# A minibinder against a DUF6778 family protein

## The starting design

The starting design is an 84-residue minibinder that lays a loop and several strands against a DUF6778 family protein from Paracoccaceae. All structures are computed, and whether a mutation helps or harms binding is a prediction that no measurement has confirmed.

Target: MKGIKSLAFGAMLVLISACSDAPFGFVHLPAAENQIRVDKGAETQPAYDIRGAEVSVPRALSVSEENQIYPWADIVWRGDPPGDRYDQVAAIFQEAATELSDRMTAGAPVVMEIEVRGFHALTEKARYGYGGNYSISFDIALRDAASGAEVRPVERVNIVEPAAWGQQAADNEARGLTQKVMVTRLIVQAIERHLSRPLRPGA

Starting binder: MKLKFEEPKQGNDVLYLGRAIIKHGDKEYVVFAVRRLSEDDPDEYDYSIVLLDKSTDDILLEEEIPEFDEEEAEEIVEEYLESI

Here is the predicted structure of the unmutated complex.
Amino acid sequence: MKGIKSLAFGAMLVLISACSDAPFGFVHLPAAENQIRVDKGAETQPAYDIRGAEVSVPRALSVSEENQIYPWADIVWRGDPPGDRYDQVAAIFQEAATELSDRMTAGAPVVMEIEVRGFHALTEKARYGYGGNYSISFDIALRDAASGAEVRPVERVNIVEPAAWGQQAADNEARGLTQKVMVTRLIVQAIERHLSRPLRPGA
Amino acid sequence: MKLKFEEPKQGNDVLYLGRAIIKHGDKEYVVFAVRRLSEDDPDEYDYSIVLLDKSTDDILLEEEIPEFDEEEAEEIVEEYLESI
Repeated sequence: MKGIKSLAFGAMLVLISACSDAPFGFVHLPAAENQIRVDKGAETQPAYDIRGAEVSVPRALSVSEENQIYPWADIVWRGDPPGDRYDQVAAIFQEAATELSDRMTAGAPVVMEIEVRGFHALTEKARYGYGGNYSISFDIALRDAASGAEVRPVERVNIVEPAAWGQQAADNEARGLTQKVMVTRLIVQAIERHLSRPLRPGA
Repeated sequence: MKLKFEEPKQGNDVLYLGRAIIKHGDKEYVVFAVRRLSEDDPDEYDYSIVLLDKSTDDILLEEEIPEFDEEEAEEIVEEYLESI
């Protein structure tokens, strides 16, 4: 394993191209490769068996209960009846975790550690008069389900997605596509997409 | 005029660039610098300065700008407030 110009040591010559972190390769090379398919060395995607989640919604986060176009707080959630918004946000993340545990069932058995940093959905004034985005931010790490050892370090995930508003929001509500359904789906998709990516080099 | 923009809170720093509260005459106003995903291009943000009546939460002015610029925001708000 000589790292020096190791890329250049007469290899297979390839024969082939690539200047690139890309893939690919010449070239088909020879070596020829006849019935040999180009060996790009496909990178292995991580795979996890999600066994559950520990969700924290810090009470130091500020909450707005106001029906304003632009509430100035860390948490804006009016998609449940009045109540403890920290518990309601935690419940949404736990529902997403349940769905993930049903979908991600093969690989290293892990528990997700999630700390919510921000959770914005639309107020009624914004949803039916002005529009806006869902904005959800959280830290996530993976620990081995048995030992608690770190499997994946803490990483920040941010979700910013346009929210349906006006007539589209009304039509969605009539079909049961509430803000809670939508934000839960966004969280599931974001975590699944995030955890499907390889860890960055040098991590 | 000078607008003293508050830094976004951690939970809203992806959508909001800042908020300022100002007085003019006997009223208070709120100025937001906001961004949101463009309706025309989902990989881009649109930027706006939004002026609201603080007591009613009514939008008094919304003006799109190519990117956030505090001096431009100040000019926009000052021009509006002087016109009333």

Target residues are labelled as such, and all others belong to the binder. Tyr16 and Phe32 pack against target Tyr70 and Trp72. Val34, Val50 and Leu52 also meet target Tyr70, while Lys9, Asn12 and Arg19 lie against target Trp72. Val14 and Leu15 reach the target's strands, and Asp57 forms a salt bridge with target Lys125. Each design is made from, and compared with, the best so far, called the baseline.

## The strands and the neighbouring loop

The first design carries p.Tyr45Val, at a strand position with no steady target contact. Predicted affinity is about the same. Val45 also stays clear of the target, which probably explains the tolerance. The pose shifts, gaining a hydrogen bond from Tyr16 to the backbone of target Pro71 and losing one between Glu6 and target Trp72.

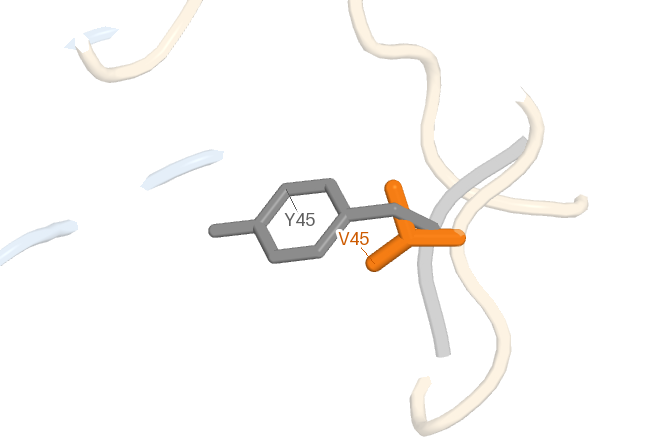
Position 45 in p.Tyr45Val, old side chain gray and new orange, with no target residue (blue in other close-ups) near enough to draw. Throughout, dashed lines are the polar contacts of just the one model drawn; the text follows the consensus of the predictions, so the two can differ.

The mutation p.Val34Glu puts an acid in place of a side chain packed against target Tyr70. The modelled interaction is essentially unchanged. In a shifted pose, Glu34 keeps the packing and hydrogen-bonds to that tyrosine, a gain perhaps offset by the cost of stripping water from a charge.

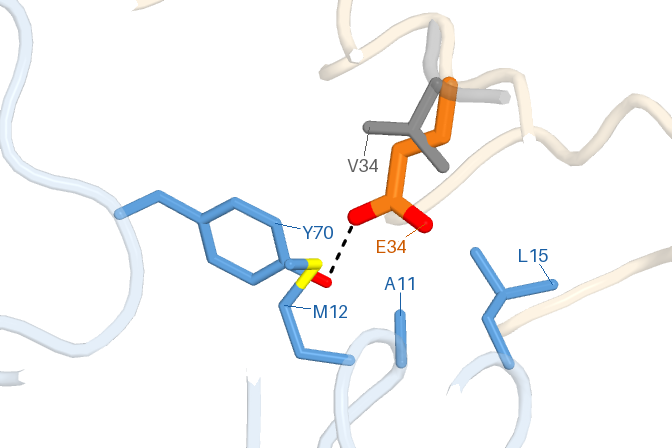
The p.Val34Glu site with target Tyr70, Ala11, Met12 and Leu15.

Next come p.Gln10His, p.Arg36Glu and p.Leu37Val. Gln10 hydrogen-bonds to target Arg117, Arg36 grazes target Tyr130 and Asn133, and Leu37 rests on target Pro162. The design comes out level in the prediction. His10 only brushes the target, Glu36 and Val37 make no lasting contact, and Val14 leaves target Val160 as the pose moves. The original contacts therefore appear dispensable here.

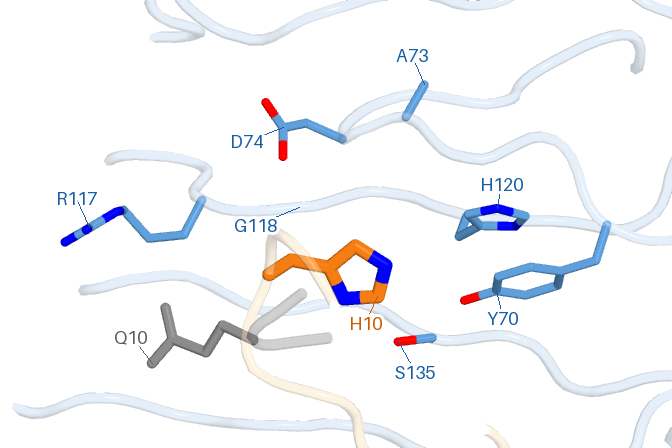
The p.Gln10His site with nearby target residues, including Asp74, Arg117 and His120.

## Around target Trp72 and Pro162

Lys9 packs against target Trp72 and Ala73, and p.Lys9Ile replaces it with a branched hydrophobic residue. Predicted affinity is lower. No reliable pose emerges, so the cause is uncertain, but lysine's flexibility and charge may suit a site next to target Asp74.

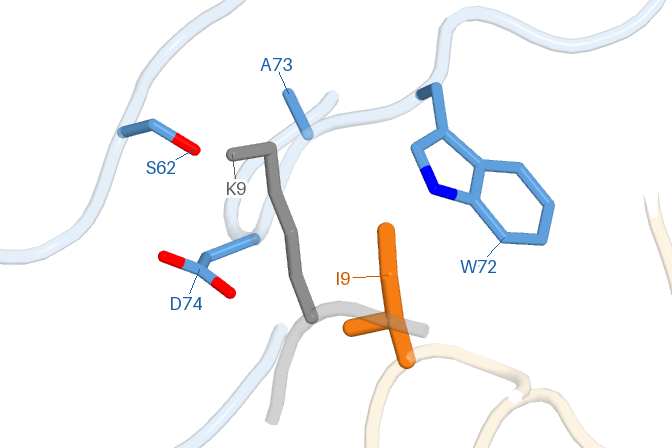
The p.Lys9Ile site with target Ser62, Trp72, Ala73 and Asp74.

Another design combines p.Glu6Ser, p.Tyr16Ala and p.Leu52Val, shortening side chains that touch target Trp72 (Glu6), Tyr70 (Leu52) or both (Tyr16). It comes out behind in the prediction. The pose moves, Ser6 and Ala16 only skim those rings, and Val52 loses steady contact. Reduced cover of the aromatic pair is a likely cause, though no single mutation can be blamed.

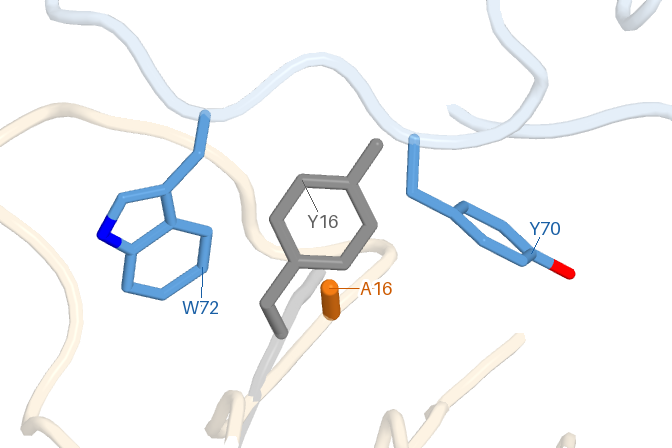
The p.Tyr16Ala site with target Tyr70 and Trp72.

With p.Leu37Met, the leucine on target Pro162 becomes a more flexible residue. Predicted affinity hardly moves. Met37 has no steady contact, again suggesting that packing on this proline contributes little.

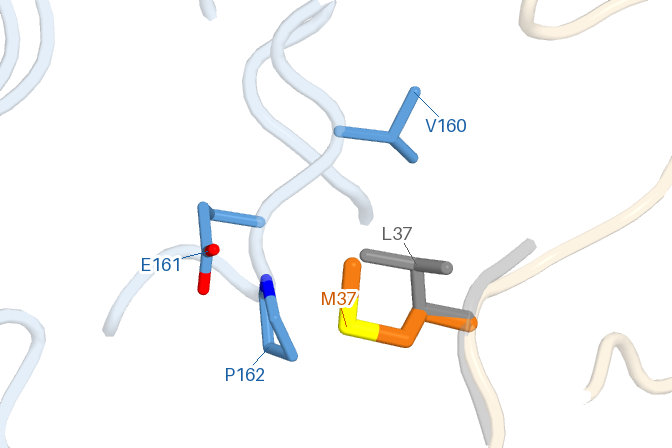
The p.Leu37Met site with target Val160, Glu161 and Pro162.

The mutations p.Arg19Ser, p.Leu37Ile and p.Val50Ile alter residues lying against target Trp72, Pro162 and Tyr70, respectively. The modelled interaction gets much weaker. The binder cannot be placed with confidence. Arginine can lay its long, flat-tipped side chain across a tryptophan ring as serine cannot, but crowding by either isoleucine is also possible.

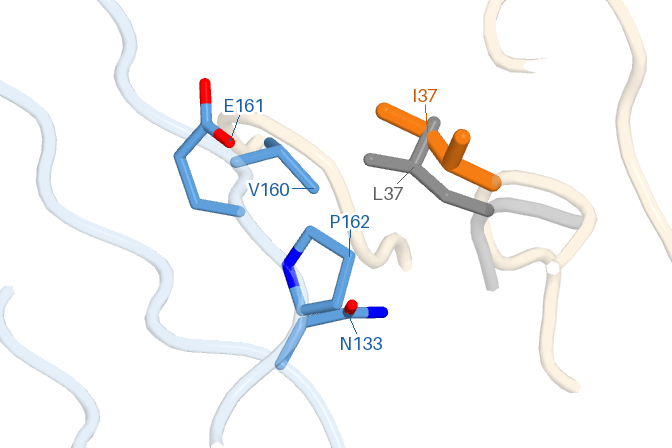
The p.Leu37Ile mutation laid onto the baseline pose, with target Asn133, Val160, Glu161 and Pro162.

The next design joins p.Glu7Gln, p.Arg19Asn and p.Glu62Leu. Glu7 grazes target Trp72, Arg19 packs on it, and Glu62 hydrogen-bonds to target Tyr130. Predicted affinity is far lower, and the pose is unresolved. Shortening Arg19 is again a suspect, although leucine's inability to make the Glu62 hydrogen bond could also matter.

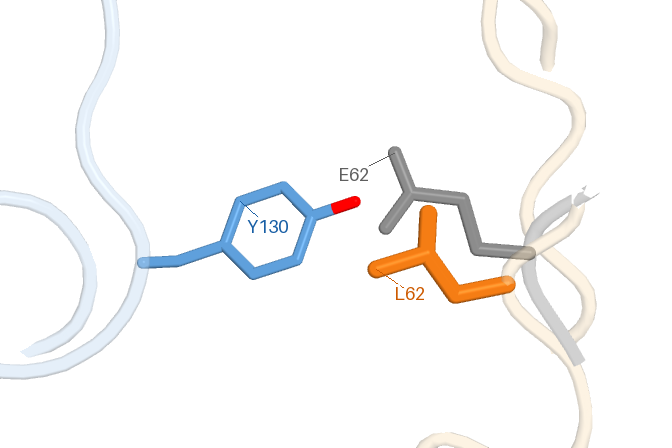
The p.Glu62Leu mutation laid onto the baseline pose, with target Tyr130.

## The binder's N-terminal loop

Together, p.Glu6Ser, p.Glu7Asp and p.Pro8Ala change a stretch where Glu6 hydrogen-bonds to target Trp72 and its two neighbours lightly touch the ring. The modelled interaction gets weaker. In the altered pose, Ser6 and Asp7 merely brush the tryptophan and Ala8 has no steady contact. Since p.Tyr45Val loses the same hydrogen bond without penalty, shorter side chains or a looser loop may contribute.

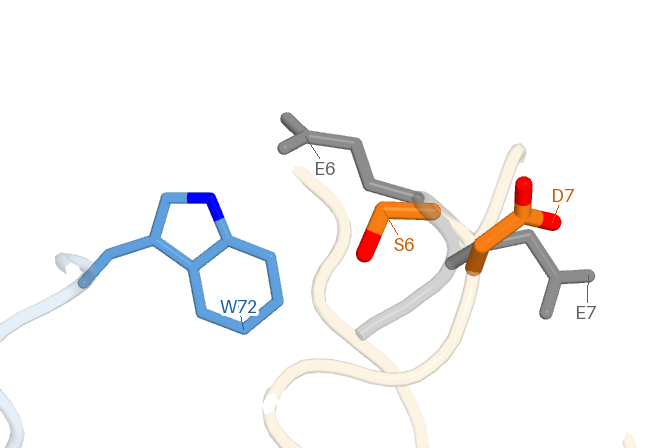
The p.Glu6Ser and p.Glu7Asp sites with target Trp72.

The set p.Gly11Lys, p.Val34Ala and p.Leu37Val acts on a backbone hydrogen bond to target Asp74 and on packing with target Tyr70 and Pro162, respectively. This design falls behind in the prediction. All these contacts disappear as the pose shifts, although Gln10 gains a hydrogen bond to target Ser135 and Val50 reaches target Tyr130. Val37 is tolerated in an earlier design, so the likelier causes are the loss of glycine's backbone freedom or alanine's short reach.

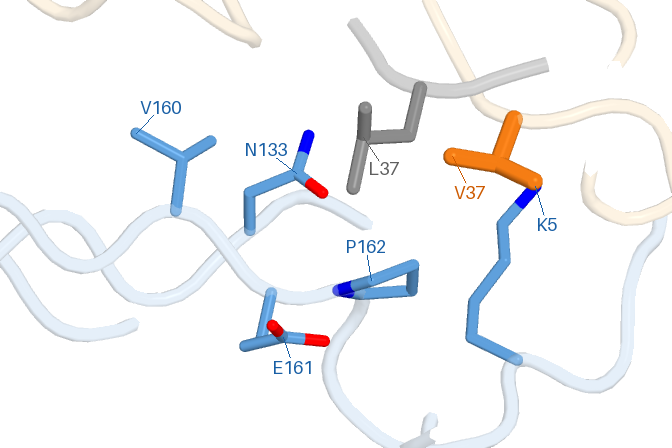
The p.Leu37Val site with target Lys5, Asn133, Val160, Glu161 and Pro162.

A further design carries p.Asn12Met, p.Val14Asn and p.Glu39Gly. Asn12 packs on target Trp72 and Val14 on target Val160, while Glu39 has no steady contact. Predicted affinity is far higher, and this design becomes the baseline.

Met12 covers target Trp72 and Ala73, while Asn14 hydrogen-bonds to target Ser135 and packs against target Asn158 and Val160. Gly39 makes no steady contact. As the pose shifts, Lys9 meets target Asp74, Leu15 meets target His120, and Tyr16 bonds to the backbone of target Pro71. Methionine plausibly suits the nonpolar ring and asparagine the polar strand surface, but their contributions are not separated.

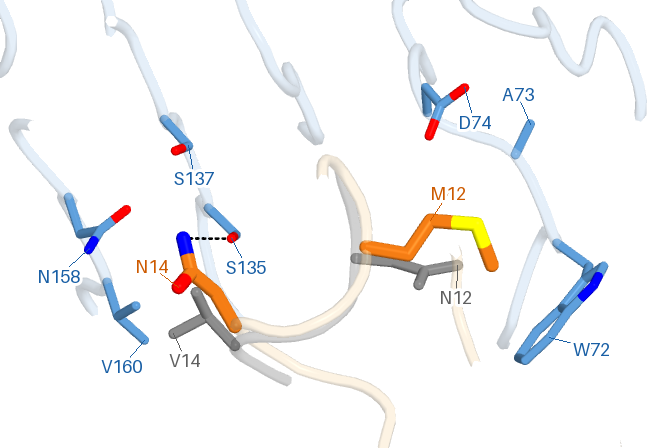
The p.Val14Asn and p.Asn12Met sites with target residues including Trp72, Ala73, Ser135, Asn158 and Val160.

On this baseline, p.Asn14Phe, p.Gly18Ala and p.Ser55Lys replace the hydrogen-bond partner of target Ser135, a glycine grazing target Trp72, and a serine without steady contact. Predicted affinity is lower. Phe14 packs on target Ser135 and Val160 but cannot make the hydrogen bond, and the pose change draws Leu15 off target Asn133. Contacts at the other two positions are unchanged, which suggests a preference for a small polar residue at 14.

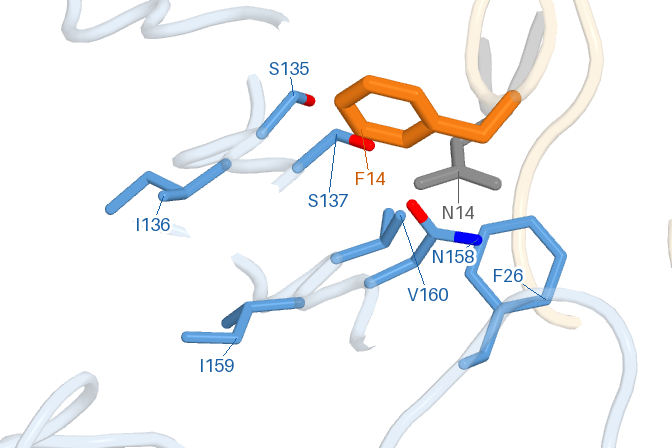
The p.Asn14Phe site with target residues including Ser135, Asn158 and Val160.

## The flanks at target Ile69 and Val160

The mutations p.Glu6Met, p.Leu37Gln and p.Ile59Arg are tested together. Glu6 bonds to and packs on target Trp72, Leu37 now rests on target Val160, and Ile59 contacts target Ile69 and Tyr130. The design comes out far behind in the prediction. No dependable pose is found, but arginine may be a poor match for a largely nonpolar patch near target Lys125.

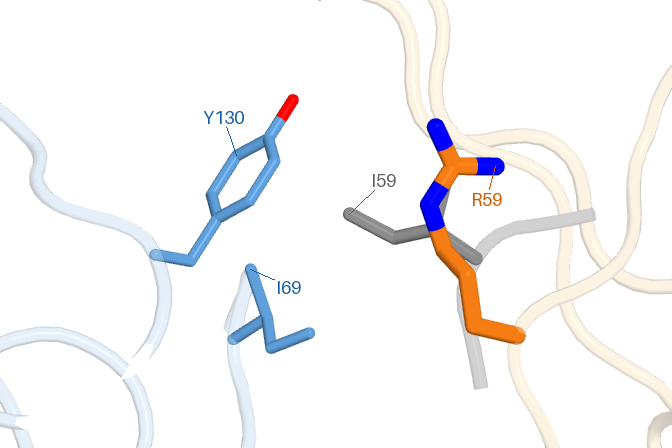
The p.Ile59Arg mutation laid onto the baseline pose, with target Ile69 and Tyr130.

Another design combines p.Pro8Val, p.Leu37Gln and p.Asp57Asn. Pro8 packs on target Trp72 and Leu37 on target Val160. Asp57 touches target Gln68, bonds to the backbone of target Ile69 and pairs with target Lys125. The modelled interaction gets much weaker, leaving the pose uncertain. Neutral asparagine cannot keep the salt bridge, although the lost proline or Gln37, shared with the preceding design, could also be responsible.

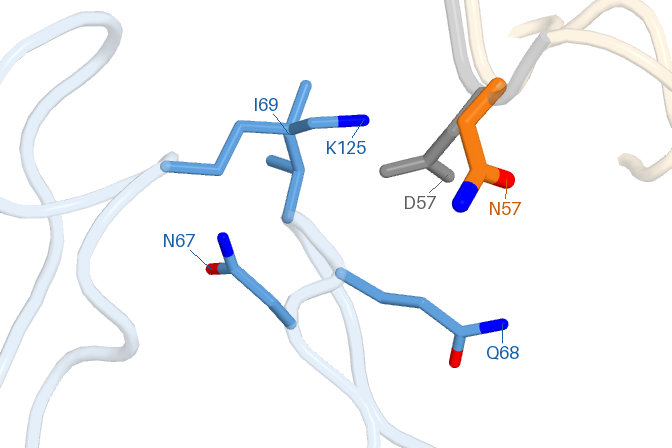
The p.Asp57Asn mutation laid onto the baseline pose, with target Asn67, Gln68, Ile69 and Lys125.

With p.Arg19Asn, p.Leu37Phe and p.Ile59Met, the affected side chains are those on target Trp72, on target Val160, and on target Ile69 and Tyr130, respectively. Predicted affinity is much lower. There is no trustworthy pose to explain it. Every design that shortens Arg19 fares this badly in the prediction, though each also carries other mutations.

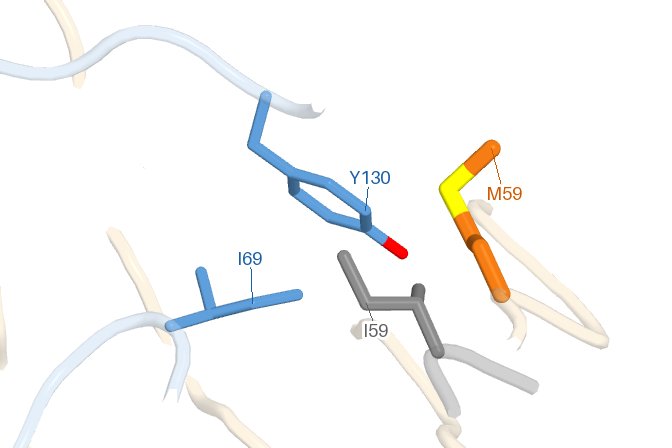
The p.Ile59Met site with target Ile69 and Tyr130.

The single mutation p.Leu37Pro places a rigid ring in the strand where leucine meets target Val160. The design comes out ahead in the prediction and becomes the baseline. Pro37 keeps that contact, Leu15 moves from target His120 to Val160, and Arg36 loses a hydrogen bond to target Tyr70. The compact proline may leave room for Leu15 or stiffen the local backbone.

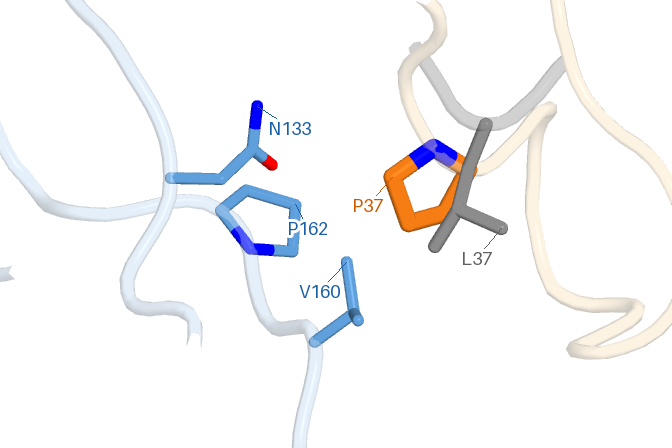
The p.Leu37Pro site with target Asn133, Val160 and Pro162.

## The resulting complex

The best design carries p.Asn12Met, p.Val14Asn, p.Leu37Pro and p.Glu39Gly. Its predicted affinity is far higher than that of the starting design, and its interface is modelled with confidence.

Final binder: MKLKFEEPKQGMDNLYLGRAIIKHGDKEYVVFAVRRPSGDDPDEYDYSIVLLDKSTDDILLEEEIPEFDEEEAEEIVEEYLESI

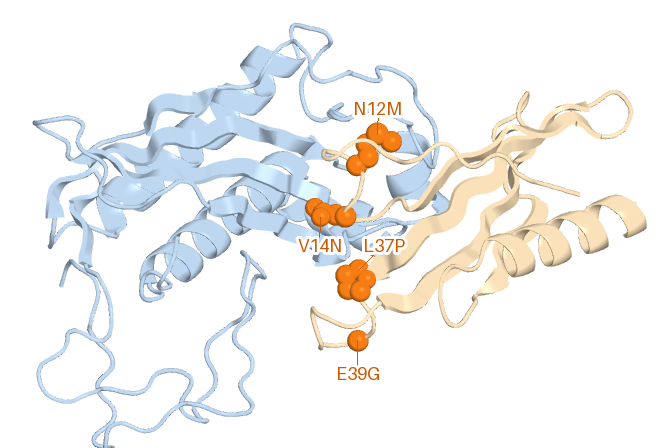
The whole final complex, target pale blue and binder pale orange, with side chains that differ from the start as orange spheres.

## What the predictions favor

The predictions favor thorough cover of target Tyr70 and Trp72. The binder supplies aromatic rings at 16 and 32, aliphatic side chains at 50 and 52, and valine or glutamate at 34. Long side chains at 12 and 19, with Glu6, Pro8 and the adjacent Lys9, complete the patch.

On one flank, the favored arrangement places a small hydrogen-bonding residue at 14 against target Ser135, with Leu15 and Pro37 on target Val160. On the other, it retains an acid at 57 for target Lys125 and isoleucine at 59 for target Ile69 and Tyr130.

The predictions argue against isoleucine at 9. Less directly, because the mutations come in groups, they argue against shortening residues around the aromatic pair, replacing Gly11 or Ile59, neutralizing Asp57, and placing a bulky ring at 14 or glutamine at 37.